Substitutions in a nanobody against a YerC/YecD family protein

Our target is the YerC/YecD family TrpR-related protein from Lysobacter niastensis.

Here is its sequence: MKRRAQEVDAAEDPMGSLAAAFAGLRSTAQIKAFLEDLCTPAELESMTDRWRVVPLLAEGVPYREIHERTAVSVTTIGRVARTLERGAGGYAAAMARHTKRSR

And here is the nanobody we start from: QVQLQESGGGLVQPGGSLRLSCAASGTISSINFGGWYRQAPGKERELVASIIRNGRTYYAESVEGRFTISRDNVKNTLYLQMNSLKPEDTAMYYCRDIVRDSWGQGTQVTVSS

The two are predicted to dock like this:
């Protein structure tokens, strides 16, 4: 199935416009390059820290152990946990994505 | 290491119901983040439903209101209750432990008169 970036008026929906740009990219490499252009190194570190915590929380790893393994603050871990439980569902969707194994 | 075994598939008439089961076994048998996927011939495998650790569930639009995912943590079993089945629901259905990225072998569901 082809994925196409949805045309969105950035002046009226800036978040939607940014999301459409991501949706139009076709590879991990393109997405990584976009993130590197879009974000400062500190912003990237913060975002990758949060993402790293998500699968550990999904496994049920205790917060203290997550902190020890990742150096991510307990405050941040708790925020990620609340977002996984009550947020928009984006973390669950990203976790559930699958890629066909190459044979 | 977790091993997943699906069961409950079969042939059913439109409007009918089926309940799929996915039993987890092995050294780690809890399914903290589980999902059901389906693949029709010639199509990509798609997520049908998922359930996270706290019990929150997610559904594909095409099945919302008709399918219900649930989990029995005592039996380490993931379920998919499928009601009001339609011919377009015909597919191989797969269980997945999403955190461990482990898949079952699949169970066939065929909806036809």
């Amino acid at each position: 199935m082809k994925r196409r970036a949805q045309e969105v008026d950035a002046a009226e929906d800036p978040m939607g416009s940014l999301a459409a740009a991501f949706a139009g990219l076709r590879s991990t490499a393109q997405i990584k390059a976009f993130l590197e252009d879009l974000c400062t190194p500190a912003e990237l570190e913060s975002m990758t820290d949060r993402w790293r915590v998500v699968p550990l929380l999904a496994e049920g790893v205790p917060y203290r152990e997550i902190h020890e393994r990742t150096a991510v603050s307990v405050t941040t871990i708790g925020r990620v946990a609340r977002t996984l439980e009550r947020g928009a569902g984006g973390y669950a969707a990203a976790m559930a994505r699958h890629t066909k194994r190459s044979r | 290491q977790v091993q997943l075994q699906e069961s409950g598939g079969g042939l059913v008439q439109p409007g009918g119901s089926l309940r799929l089961s996915c039993a987890a076994s092995g050294t780690i048998s809890s399914i903290n983040f589980g999902g059901w996927y389906r693949q029709a011939p010639g199509k990509e495998r798609e997520l049908v439903a998922s359930i996270i650790r706290n019990g929150r569930t997610y559904y594909a639009e095409s099945v919302e209101g008709r399918f219900t995912i649930s989990r029995d943590n005592v039996k380490n079993t993931l379920y998919l209750q499928m009601n009001s089945l339609k011919p377009e629901d015909t597919a191989m259905y797969y269980c997945r432990d999403i955190v461990r990225d482990s898949w079952g072998q699949g169970t066939q569901v065929t909806v036809s008169s």

Every structure and every change in binding that I describe is a computed prediction, and none has been measured.

Let's begin with N32I, numbering sequentially along each chain, with no antibody scheme. The binder's Asn32, in CDR1, hydrogen-bonds to the backbone of target Glu59. This mutant is predicted to fall far short of the starting design, which remains our incumbent, the best design so far. With isoleucine, the binder has no reliable placement on the target. Its hydrocarbon side chain cannot make that hydrogen bond, which is the likely trouble.

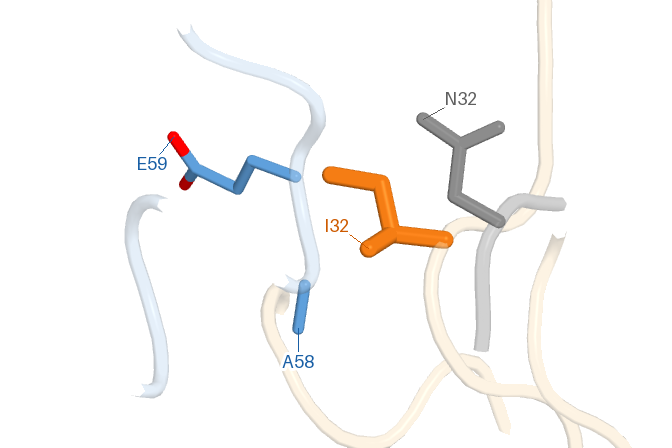
N32I, laid onto the earlier design's pose beside target Ala58 and Glu59, with the old side chain in gray, the new one in orange and the target's residues in blue. In every panel, a dashed line is a polar contact in that particular model; a bond that most other predictions lack is treated as absent in the text.

Now take Y58M. In the binder's CDR2, Tyr58 rests against target Gly89, in a loop, and Ala92, in a helix. The predicted effect on binding is unfavorable, so we keep tyrosine. The modelled complex is too uncertain to give methionine any contacts. My inference is that such small target residues offer a shallow surface, which a flat ring covers better than a flexible chain.

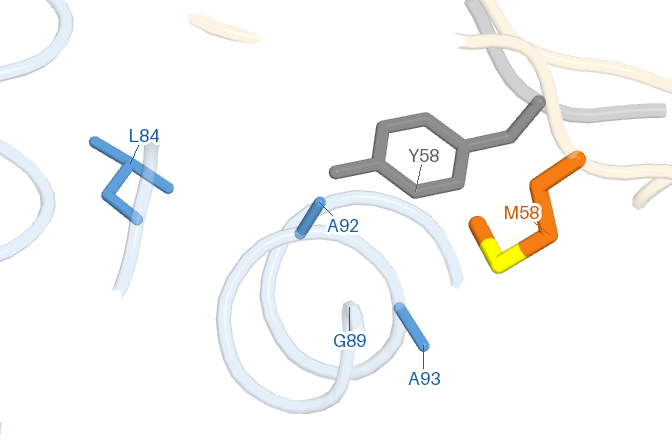
Y58M, with target Leu84, Gly89, Ala92 and Ala93.

Nearby in CDR2 comes R56T. The binder's Arg56 hydrogen-bonds to the backbone of target Glu85 and Gly87, where a helix gives way to a loop. The thing to know about R56T is that it is expected to weaken the interaction greatly. No dependable binding arrangement emerges. Threonine can donate a hydrogen bond, but it is probably much too short to reach those backbone oxygens.

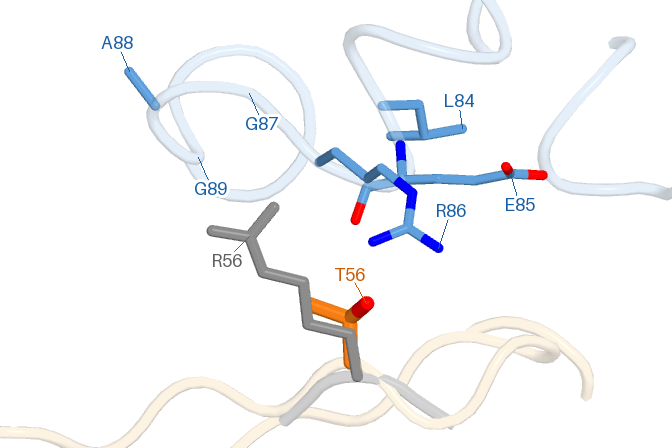
R56T, laid onto the earlier design's pose, with target residues Leu84 through Gly89.

Our next mutant is N54S, also in CDR2, where the binder's Asn54 lies against target Glu85. It is predicted to outperform the incumbent, and we carry it forward. Ser54 makes a hydrogen bond to Glu85, and the binder's Arg56 gains one to the backbone of target Leu84. A hydroxyl is a good partner for a carboxylate, and the smaller side chain may also let the loop settle closer.

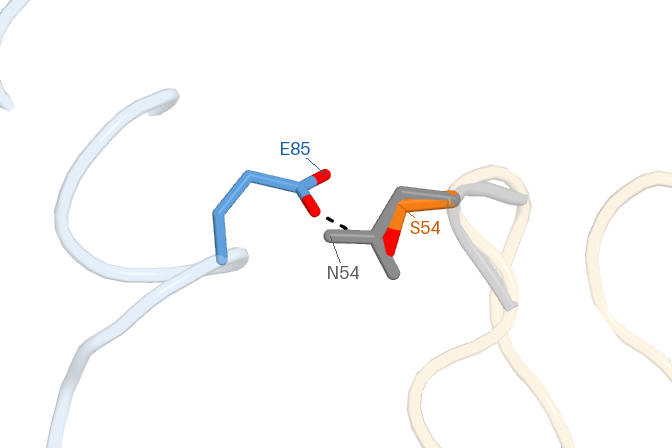
N54S, with target Glu85.

What about R53S, next door? The binder's Arg53 leans on target Gly60, in a loop. The computed effect on binding is unfavorable, and arginine stays. Ser53 only grazes target Leu57, Ala58 and Glu85, and the Gly60 contact is gone. The cost may lie in losing length, positive charge or both, in a neighborhood that includes the target's acidic Glu59 and Glu85.

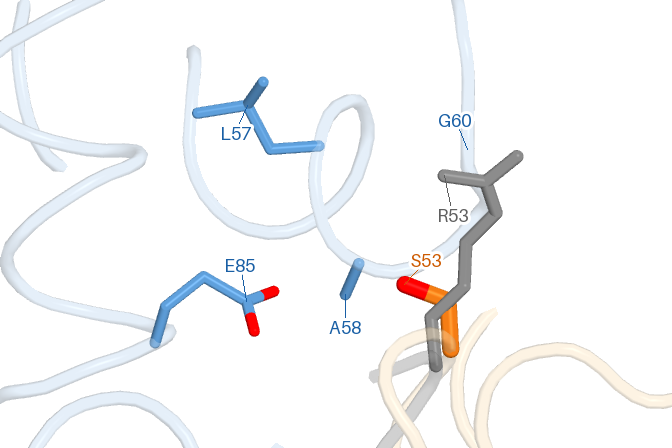
R53S, with target Leu57, Ala58, Gly60 and Glu85.

We move to CDR3 for I98L. The binder's Ile98 sits against Met95 and Ala96 on a target helix. What to know here is that the substitution sharply weakens the predicted interaction. The mutant cannot be placed with any certainty. Leucine matches isoleucine in size and is similarly hydrophobic, so I suspect shape: moving the branch away from the backbone may spoil the fit or alter the loop.

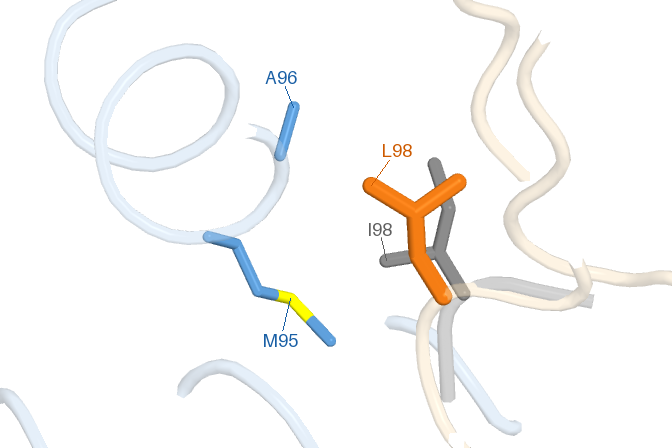
I98L, with target Met95 and Ala96.

Now the same exchange in CDR2, I52L. In the incumbent, Ile52 makes only glancing contact with target Leu84, Glu85 and Ala92. This mutant is predicted to outperform the incumbent, so Leu52 joins Ser54. The leucine settles against target Leu84. Elsewhere, the binder's Val99 loses its contact with target Ala58, and its Asp97 comes near the like charge of target Glu59. Better hydrophobic packing at Leu84 seems to outweigh those drawbacks.

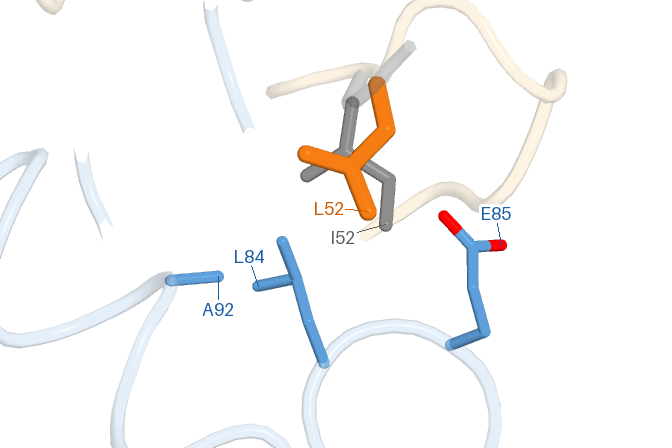
I52L, with target Leu84, Glu85 and Ala92.

Back in CDR3, we have R100Y. The binder's Arg100 lies along target Glu59 and forms a salt bridge with it. The modelled effect on binding is strongly unfavorable, and we get no trustworthy picture of the complex. Tyrosine is neutral, so it cannot keep the salt bridge. Removing the positive charge may also leave the repulsion between binder Asp97 and target Glu59 uncompensated.

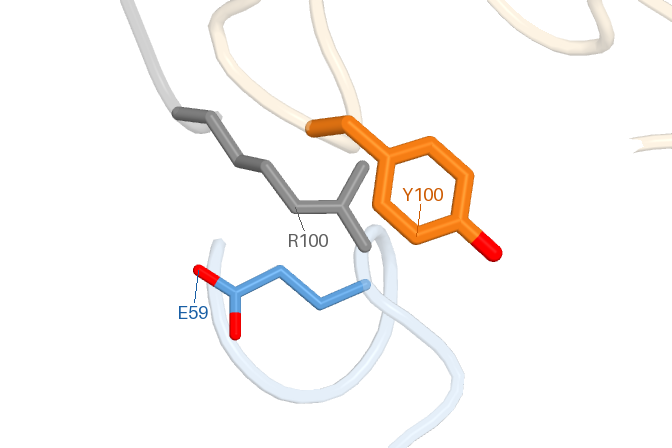
R100Y, with target Glu59.

Consider Y58F, which takes the hydroxyl off the binder ring that covers target Gly89 and Ala92. The thing to know about Y58F is that it strengthens the predicted interaction, so the incumbent now carries Leu52, Ser54 and Phe58. Phenylalanine touches the same target residues, so the contacts don't explain the gain. Perhaps the hydroxyl costs something to bury. Together with the methionine mutant, this suggests that the ring is the useful part.

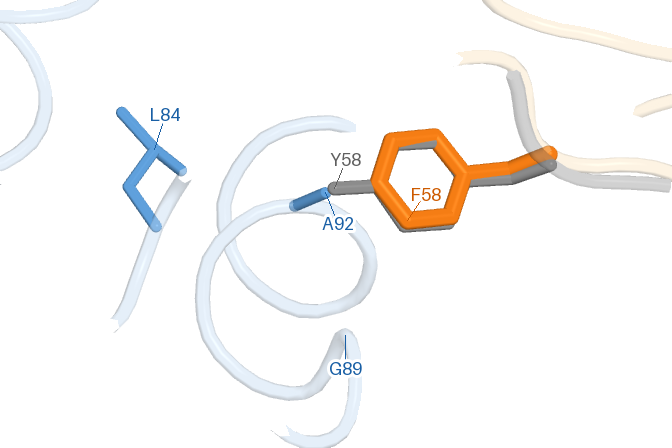
Y58F, with target Leu84, Gly89 and Ala92.

Over in CDR1 is F33G. The binder's Phe33 spans target Ala58, Ala92 and Met95, a nonpolar patch built from helical residues. The mutant is predicted to underperform the incumbent by a wide margin, and it finds no convincing position on the target. Removing the side chain probably leaves that patch uncovered, and glycine may loosen the loop as well.

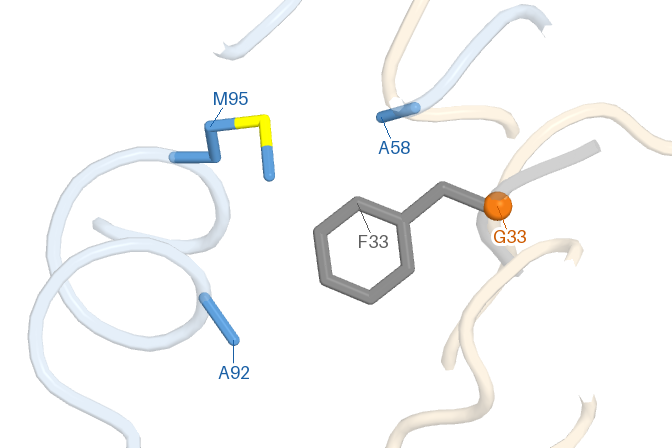
F33G, laid onto the earlier design's pose, with target Ala58, Ala92 and Met95.

Next is R56I. By now the binder's Arg56 hydrogen-bonds to the backbone of target Leu84, Glu85 and Gly87, and also rests against Glu85. The expected effect on binding is very unfavorable. Where this mutant would sit is unresolved. Isoleucine offers nonpolar surface but has no side-chain donor, so it presumably leaves those backbone oxygens without a partner.

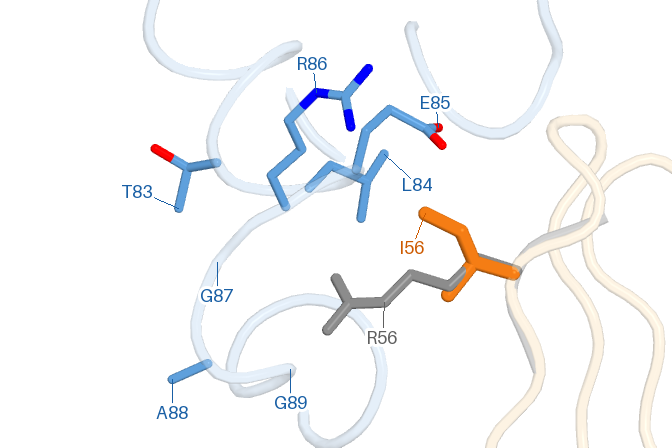
R56I, laid onto the earlier design's pose, with target residues Thr83 through Gly89.

With F33L, an aliphatic side chain replaces the binder ring that touches target Ala58, Ala92 and Met95. The point about this substitution is that it greatly weakens the modelled interaction. Leu33 keeps only Met95. Its neighbors rearrange too: binder Asn32 loses a hydrogen bond to target Glu59, and binder Arg53 leaves target Gly60. The binder's Asn32 and Val99 now touch target Ala58, and its Asp97 is no longer close to Glu59, but that evidently doesn't compensate. It seems to take the breadth of a ring to span this patch.

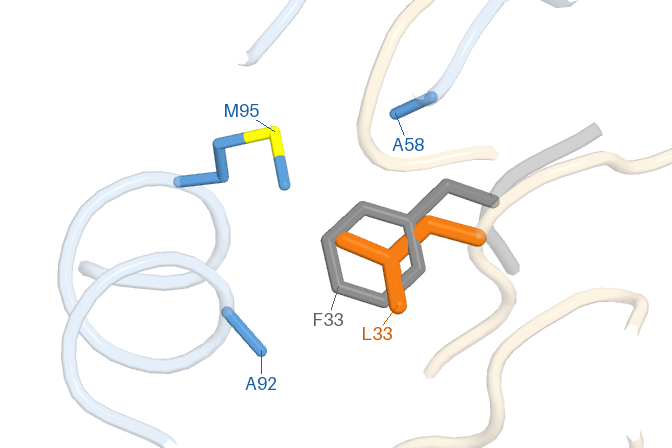
F33L, with target Ala58, Ala92 and Met95.

Now R56K, which puts lysine where the binder's arginine bonds to the backbone of target Leu84, Glu85 and Gly87. The mutant is predicted to underperform the incumbent. Lys56 merely brushes Glu85, and the backbone hydrogen bonds disappear. So positive charge alone appears insufficient. Arginine's flat guanidinium group spreads its donors across a width that lysine's amine cannot cover.

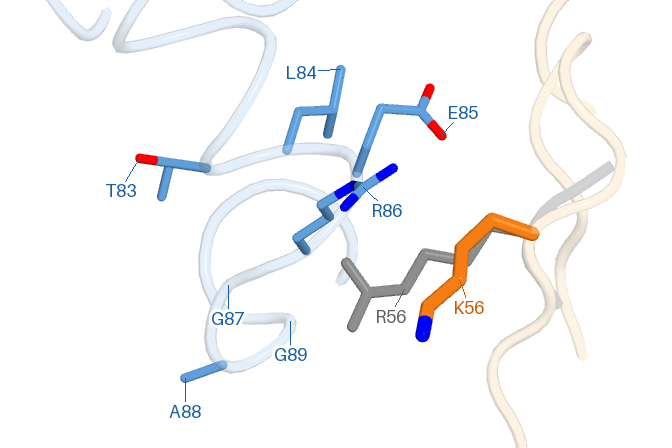
R56K, with target residues Thr83 through Gly89.

Then we have L52R, at the CDR2 leucine that nestles against target Leu84. Its computed effect on binding is unfavorable, and leucine stays. The nanobody now docks in a different way. Its new arginine lies against target Glu45, forms salt bridges with target Glu45 and Asp49, and hydrogen-bonds to the backbone of target Ala71. It also comes near a like charge, the target's own Arg52. A charged group probably suits the Leu84 surface poorly, and attractive contacts in another pose need not add up to a better complex.

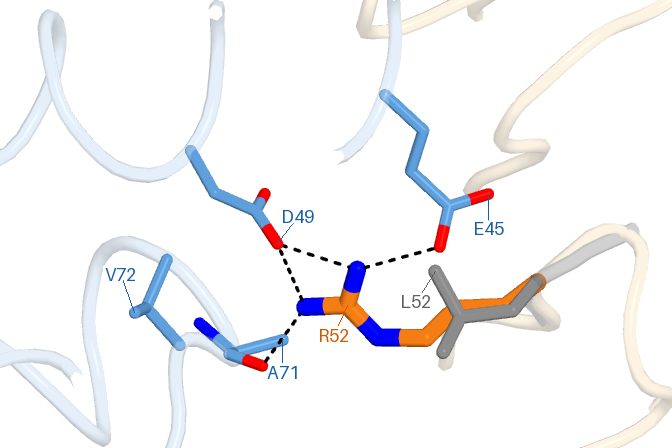
L52R, with the old binder laid onto the new pose, beside target Glu45, Asp49, Ala71 and Val72.

Take R56Q, which offers a neutral amide in place of the binder arginine that engages target Leu84, Glu85 and Gly87. The thing to know is that it is predicted to weaken the interaction severely. No well-defined complex results. Glutamine can donate hydrogen bonds, but it is shorter and uncharged. Taking threonine, isoleucine, lysine and glutamine together, I infer that this site needs arginine's reach, charge and donor geometry at once.

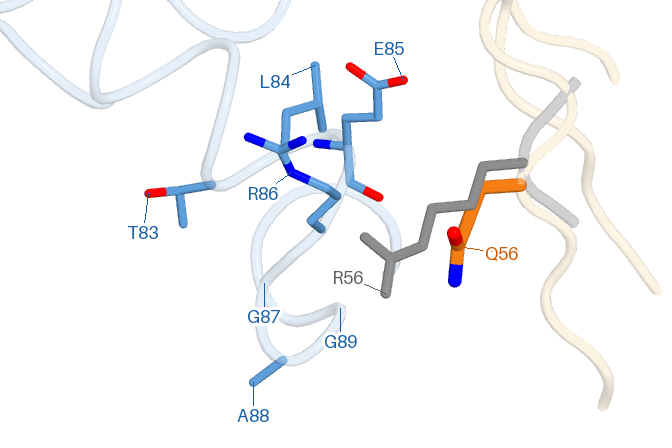
R56Q, with target residues Thr83 through Gly89.

And now R53K, at the CDR2 arginine that contacts target Gly60. This mutant is predicted to roughly match the incumbent, which stays in place. Lys53 has no persistent contact with the target, so touching Gly60 looks dispensable. Since serine does worse here, a long, positively charged side chain may matter more than any particular contact.

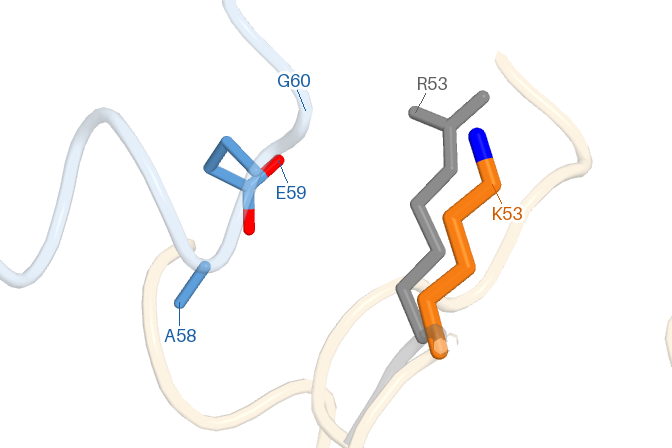
R53K, with target Ala58, Glu59 and Gly60.

That leaves the design carrying I52L, N54S and Y58F as the best overall. All three substitutions lie in CDR2, and each improves the prediction in its own step. The result is predicted to bind far better than the starting nanobody, with a confidently modelled interface.

Here is its sequence: QVQLQESGGGLVQPGGSLRLSCAASGTISSINFGGWYRQAPGKERELVASILRSGRTFYAESVEGRFTISRDNVKNTLYLQMNSLKPEDTAMYYCRDIVRDSWGQGTQVTVSS

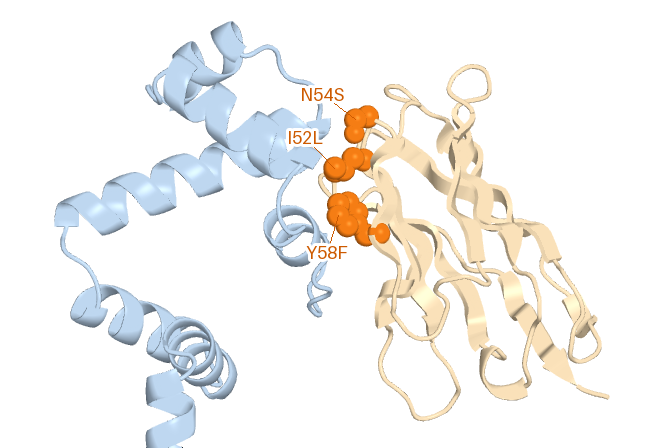
The whole final complex, with the target in pale blue, the binder in pale orange and the side chains changed by I52L, N54S and Y58F as orange spheres.

So what does this target want from a binder? Around the helix end running from target Leu84 to Gly87, the predictions favor arginine at binder position 56 to bond with the backbone, a small hydroxyl at 54 for Glu85, and leucine at 52 against Leu84. On the nonpolar surfaces they favor particular shapes: phenylalanine at 33 across target Ala58, Ala92 and Met95, phenylalanine at 58 over Gly89 and Ala92, and isoleucine at 98 against Met95 and Ala96. Near target Glu59 they favor the binder's hydrogen-bonding Asn32 and salt-bridging Arg100, with either arginine or lysine at 53. The binder's Tyr37, Leu47 and Arg96 also meet target Ala96, and its Arg45 and Trp103 meet target His98, though no mutant tests them.

The predictions argue against giving up the aromatic rings, replacing Arg56 even with lysine, removing the binder's polar partners for Glu59, or putting a positive charge at position 52. They also favor judging conservative substitutions site by site, because the same change from isoleucine to leucine is predicted to help at binder position 52 and to hurt badly at 98.